Side-chain edits in a minibinder against a DUF4440 protein

The target was a bacterial DUF4440 domain-containing protein: MNNGKSEQELISLSNEKWRWMSECKIDSLNSLFHEKAVFVHMGATMSKEQELDVIRSGRIHYKDVDIQEVSVPFIGETTVILLSKIRLVAVVGGNEVTNPFVVTEVYVKQNDTWMLASLSFTRLLTP

The starting design was a 65-residue minibinder: MEEFSTDFFVVMRIQLIAFLEQPSEKMKENMKKATKKGGAEEHWEEFEKYLESPEKVEELIEKLQ

Computed backbone of the complex, before any changes:
């Protein structure tokens, strides 16, 4: 049992993911995202390529992510459902918007590598 | 209002939710520019009519689901 070390590994990976999204590190994100990854934004689902495209084009720019709470439940040894409460400042279509979210990130371990299989933004009604 | 790509829907929905909470003319101008860049400029006149009241904005948000 090494959940503490693996937990910190996933927390660090999620933190790097937000930084890569903010800095538009497309190659790093492409390596992290599972080929079948799905992203849910306000009830709409985007594929891996669509998510990379909105980041690359700046149609969604993840300007600042304030991570307030994190939990890292493991399902067996190869699946994690990382939950974070965040405050996101994003520029969307040229408009800066700030939203509180709980973000669900599903990670799967394949070939000793953690990959992001899904990311879903659930907007909080109160911060 | 049915022939748009998924990423256009996502971008527009996020902007509409922000607009509903804090409407402004600057936000409308940016939404117009984003619609043009997304290849949906011919639809802007229709979208703009929904921005006249909170109820219409909510209606458009539902349609872009």
């Amino acid at each position: 049992m090494n959940n503490g070390k693996s937990e910190q590994e996933l927390i660090s990976l999620s933190n790097e993911k937000w930084r890569w999204m903010s800095e538009c590190k497309i190659d790093s994100l492409n390596s992290l995202f599972h080929e079948k990854a799905v992203f849910v934004h306000m009830g709409a689902t985007m594929s891996k390529e669509q998510e990379l495209d909105v980041i690359r084009s700046g149609r969604i720019h993840y300007k600042d992510v304030d991570i307030q709470e994190v939990s890292v439940p493991f399902i067996g040894e190869t699946t994690v459902i990382l939950l974070s409460k965040i405050r996101l400042v994003a520029v969307v279509g040229g408009n800066e918007v700030t939203n509180p979210f709980v973000v669900t990130e599903v990670y799967v371990k394949q070939n000793d590598t953690w990959m992001l299989a899904s990311l879903s933004f659930t907007r909080l009604l109160t911060p | 209002m049915e022939e748009f790509s998924t990423d256009f829907f996502v971008v527009m929905r996020i902007q509409l939710i922000a607009f509903l909470e804090q409407p402004s003319e600057k936000m409308k101008e940016n939404m117009k520019k984003a619609t043009k860049k997304g290849g949906a400029e011919e639809h802007w006149e229709e979208f703009e009519k929904y921005l006249e009241s909170p109820e219409k904005v909510e209606e458009l948000i539902e349609k872009l689901q």

All structures and binding outcomes here were computed, and none has been measured in an experiment.

The first step, V11I/H43D, gave a variant predicted to bind about as well as the starting design. In the binder's first helix, Val11 rested against the target's Ile60 and Val92, and the larger isoleucine kept both while reaching Arg59. Position 43, in the third helix, had no lasting contact with the target as either histidine or aspartate. Neither edit was kept, and the start remained the reference, the best design so far and the basis for the next step.

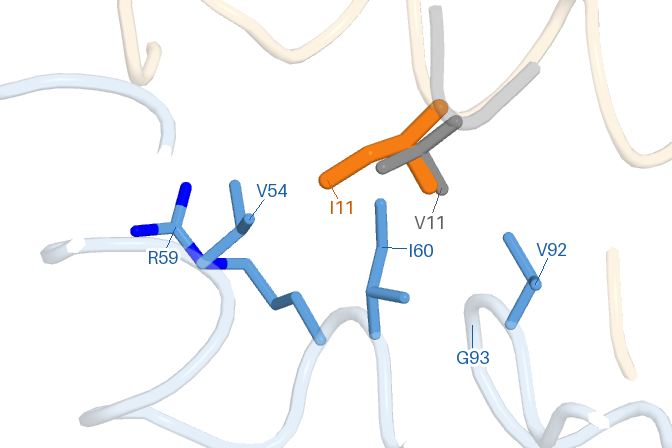
V11I, with the old side chain in gray, the new one in orange, and target residues including Arg59, Ile60 and Val92 in blue. The close-ups each come from a single predicted structure, whose polar contacts are dashed; some don't hold up in repeat predictions, and the text doesn't count them.

Next came D7I, and the predicted verdict was an improved binder. Asp7, in the first helix, had formed a salt bridge with the target's Arg59 and touched Val54, but it also sat near the negatively charged Asp53. Isoleucine lay against all three and Gln50, although the binder's Val11 lost touch with the target's Ile60. Removing the repulsion and adding nonpolar surface probably outweighed the lost salt bridge. This variant became the reference.

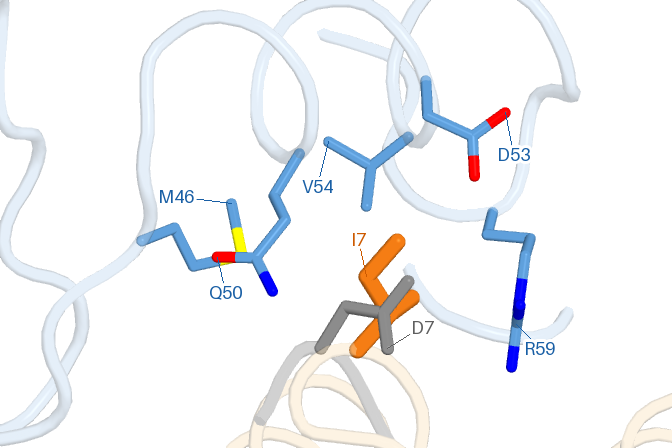
D7I among the target's Gln50, Asp53, Val54 and Arg59.

A34F strengthened predicted binding. In the second helix, the small Ala34 had reached only the target's Gly93, whereas phenylalanine spanned Gly93 and Arg59, both in loops. The binder's Val11 also regained its contact with the target's Ile60. A flat ring can lie against exposed glycine backbone and along an arginine side chain, which may explain the gain. The edit joined D7I in the reference.

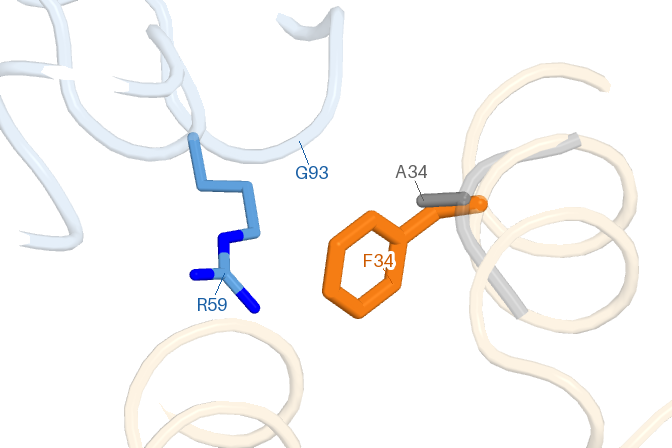
A34F beside the target's Arg59 and Gly93.

Next to the reference, the R13I variant was predicted to bind far worse. Arg13, in the first helix, had made a hydrogen bond to the backbone of the target's Met42. Isoleucine's side chain cannot make that bond, so an anchor may have been lost, though the variant could not be placed reliably enough to read its contacts. Arg13 stayed.

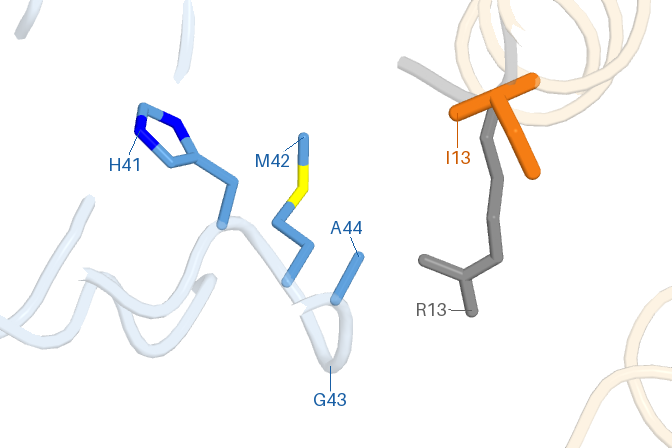
R13I laid onto the earlier design's pose, near the target's His41, Met42, Gly43 and Ala44.

For V10A, the computed verdict was a badly impaired binder. Val10 had nestled from the first helix against the target's His41 and Met46, while alanine only grazed Ala44 and Met46. Trimming the side chain probably left this patch of the target's strands poorly filled, and valine was retained.

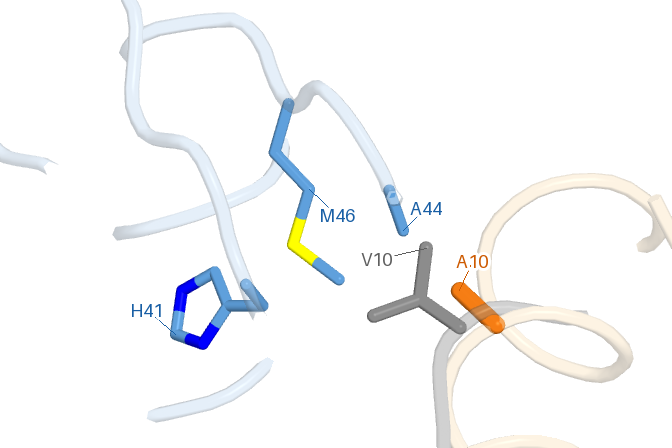
V10A with the target's His41, Ala44 and Met46.

F34Y made predicted binding much weaker and was dropped. Tyrosine met the same target residues as phenylalanine, Arg59 and Gly93, so the contacts do not explain the loss. One possibility is that the added hydroxyl was shielded from water without finding a hydrogen-bond partner.

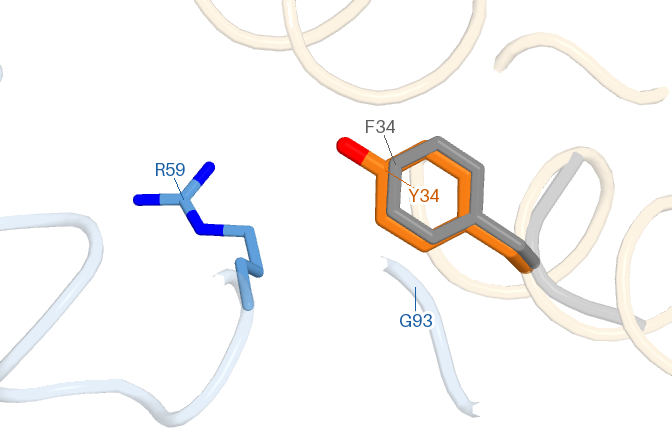
F34Y next to the target's Arg59 and Gly93.

Compared with the reference, the K26L variant was expected to bind worse. Lys26, in the second helix, only brushed the target's Asn95, and leucine did the same. With the contacts offering no explanation, the cost may have come from putting a greasy side chain where a charged one was more at home. Lysine was kept.

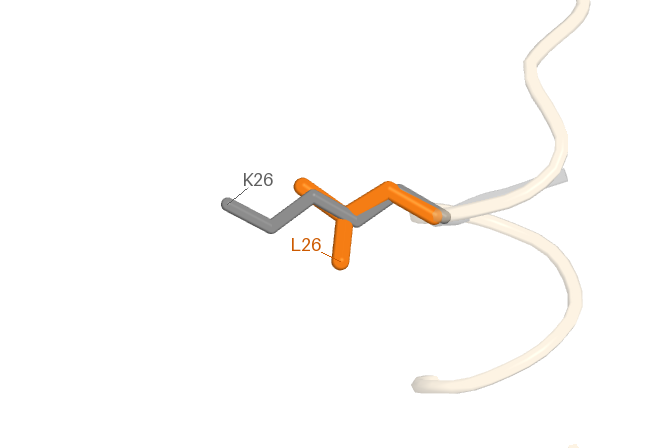
K26L, with no target residue near enough to be drawn.

With K26F at the same position, the prediction was a severely impaired binder. Where the lysine design had made its faint contact with the target's Asn95, this variant had no dependable bound arrangement, and it was set aside. Both hydrophobic replacements had now hurt, the aromatic one more, suggesting that a residue at the margin of an interface can still have strong preferences.

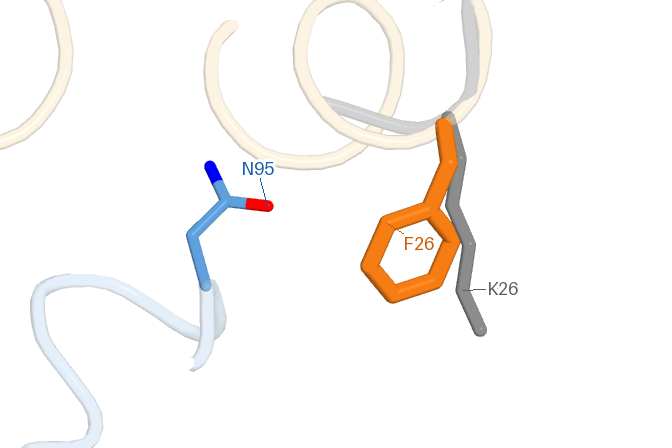
K26F superimposed on the earlier design's pose, with the target's Asn95.

The pair I7Y/E21A sharply reduced predicted binding. In the reference, Ile7 fitted against the target's Gln50, Asp53, Val54 and Arg59, while Glu21, at the far end of the first helix, formed a salt bridge with the target's Arg123. The variant's placement was too uncertain to interpret. Tyrosine may have been too bulky, and alanine cannot form a salt bridge, but the two effects could not be separated. Neither edit was carried forward.

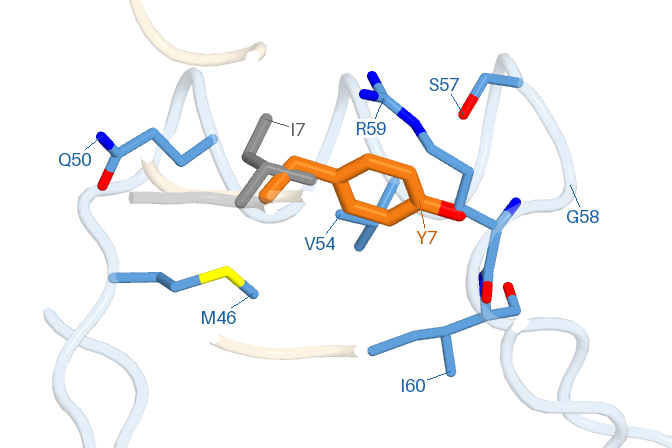
I7Y laid onto the earlier design's pose, among target residues including Gln50, Val54, Arg59 and Ile60.

Set against the reference, the E21W variant was predicted to bind far worse. Tryptophan replaced the carboxylate that had paired with the target's Arg123 with a large neutral ring, and no trustworthy complex emerged. This single edit pointed to the value of the salt bridge, although the added bulk could also have been responsible. Glu21 remained.

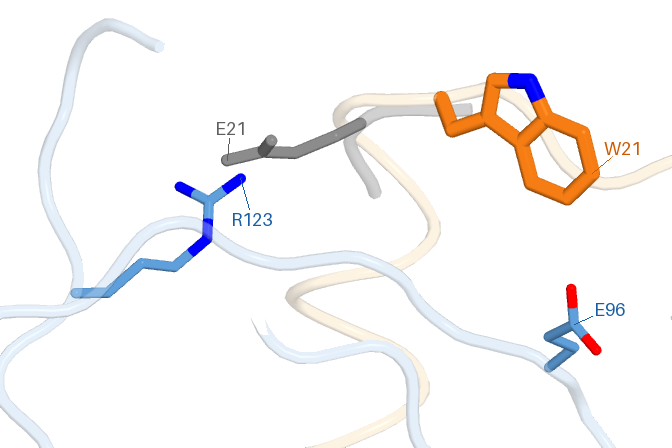
E21W overlaid on the earlier design's pose, near the target's Glu96 and Arg123.

The modeled verdict on I7L was an impaired binder. Leucine preserved the contacts with the target's Gln50, Asp53 and Val54 but not Arg59. Elsewhere, the binder's Val11 traded the target's Ile60 for Arg59, its Val10 lost the target's His41, and its Asn30 lost the target's Gly94. Leucine is the same size as isoleucine but branches farther from the backbone, and that difference in shape apparently shifted how the binder sat. Ile7 was retained.

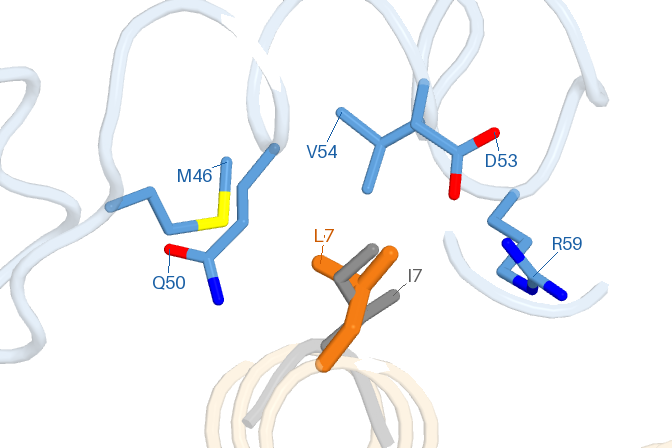
I7L with the target's Gln50, Asp53, Val54 and Arg59.

M27R left the binder with much weaker predicted binding. Met27, in the second helix, had lain against the target's Asn95 and made a backbone hydrogen bond to it. Arginine merely skimmed Asn95, Glu96 and Val97, and the binder's Ile7 lost contact with the target's Asp53. A flexible, uncharged side chain seems to fit here in a way that arginine could not, even with an acidic residue nearby. The edit was discarded.

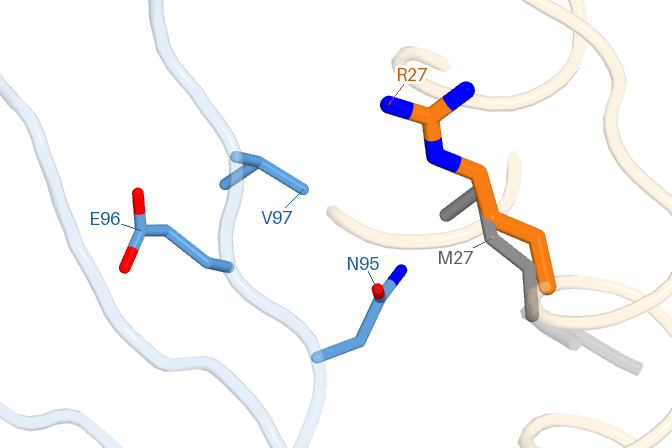
M27R beside the target's Asn95, Glu96 and Val97.

Relative to the reference, the M27Y variant was also computed to bind far worse. It could not be positioned on the target with any certainty, so what replaced methionine's contacts with the target's Asn95 is unknown. A rigid ring may be unable to follow a surface that a slender chain can. Met27 stayed.

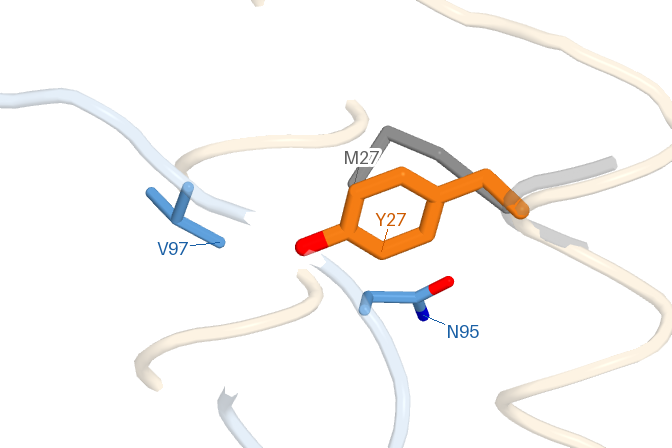
M27Y with the target's Asn95 and Val97.

For V10I/E21Q, the predicted result was a much poorer binder. Ile10 kept the target's Met46 but exchanged His41 for Ala44. Gln21, similar in size to glutamate but uncharged, made only glancing contact with the target's Arg123, and the binder's Ile7 lost the target's Asp53. The missing salt bridge would fit the other results at position 21, but the extra bulk at position 10 may have contributed. Both edits were dropped.

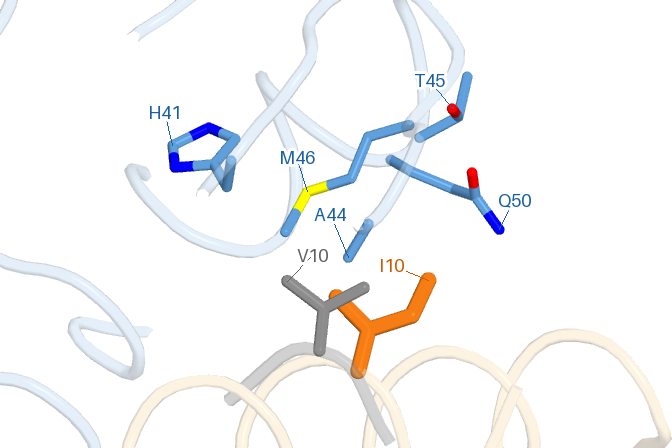
V10I among target residues including His41, Ala44 and Met46.

F9R/G38E made predicted binding much stronger. Gly38, in the second helix, had no persistent target contact, whereas glutamate lay against the target's Arg59 and formed a salt bridge with it. The binder's Ile7 and Phe34 gave up their own contacts with that arginine, which had an acidic partner again, as it had before D7I. Position 9, in the first helix, had no lasting contact before or after. The salt bridge is a tempting explanation, but replacing a helical glycine or swapping phenylalanine for a charged residue could also have helped the binder itself, and neither edit was tested alone. Both entered the reference.

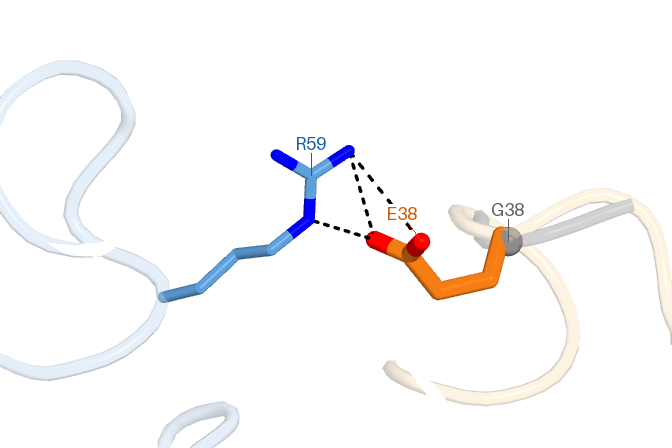
G38E alongside the target's Arg59.

Next to this new reference, the K26R variant was predicted to bind about equally well. Arginine, like lysine, only brushed the target's Asn95. Together with the losses for leucine and phenylalanine, this suggested that position 26 prefers a positive, or at least polar, side chain. The reference kept lysine.

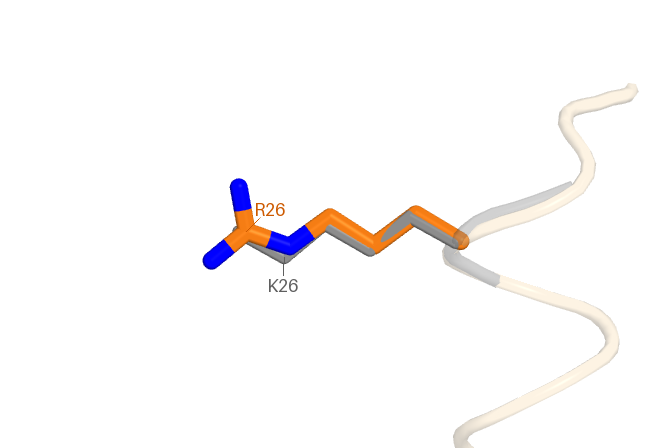
K26R, with no target residue close enough to appear.

The computed verdict on E38D was a roughly equivalent binder. The shorter aspartate kept the salt bridge with the target's Arg59 without lying against it, and the binder's Ile7 and Phe34 resumed contact with that arginine. The binder's Ile14 also gained contact with the target's Met42. Charge appeared to matter more than length at position 38, and glutamate stayed.

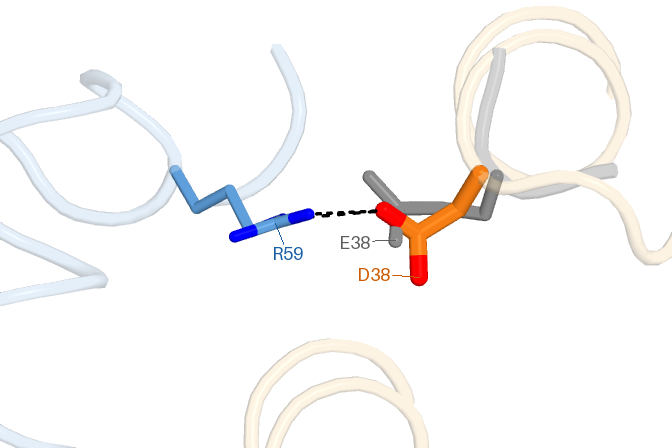
E38D beside the target's Arg59.

I7V left predicted binding about where it was. Valine held on to the target's Gln50 and Val54 but no longer reached Asp53, a contact that therefore seemed dispensable. Valine and isoleucine both branch right next to the backbone, which may be why valine was tolerated where leucine, in an earlier reference, was not. The reference was unchanged.

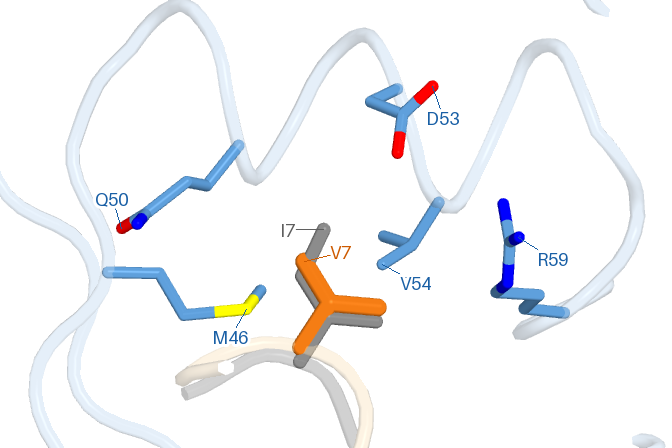
I7V among the target's Gln50, Asp53, Val54 and Arg59.

The best design overall carried D7I/F9R/A34F/G38E. It was predicted to bind far better than the start, with a confidently modeled interface.

Its sequence was: MEEFSTIFRVVMRIQLIAFLEQPSEKMKENMKKFTKKEGAEEHWEEFEKYLESPEKVEELIEKLQ

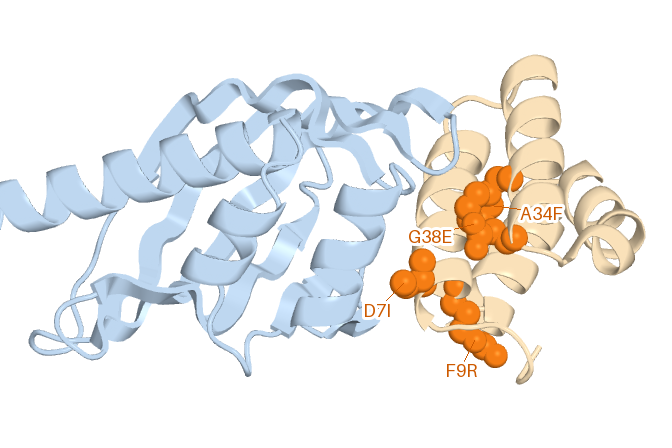
The final complex, with the target in pale blue, the binder in pale orange, and side chains that differ from the start as orange spheres.

Against this target, the predictions favor a first helix with a closely fitted nonpolar face. Binder position 7 did best with isoleucine or valine against the target's Gln50 and Val54, and position 10 with valine against its His41 and Met46. The binder's Val11, Ile14, Ile17 and Ala18 continued that face across the target's Ile60, Val92, Met42 and Val97, though of these only Val11 was varied. Two charged residues on this helix also appear worth keeping: Arg13 for its hydrogen bond to the target's Met42 backbone, and Glu21 for its salt bridge with the target's Arg123.

On the second helix, the predictions favor methionine at position 27 against the target's Asn95, which also hydrogen-bonded to the binder's unedited Gln15 and Asn30. They favor phenylalanine at 34 over the target's Gly93, and lysine or arginine at 26. Either acidic residue served at 38 opposite the target's Arg59, although that benefit was seen only together with the binder's Arg9. The changes to avoid are aspartate or leucine at 7, alanine at 10, isoleucine at 13, loss of the acid at 21, hydrophobic residues at 26, arginine or tyrosine at 27, and a hydroxyl on the ring at 34.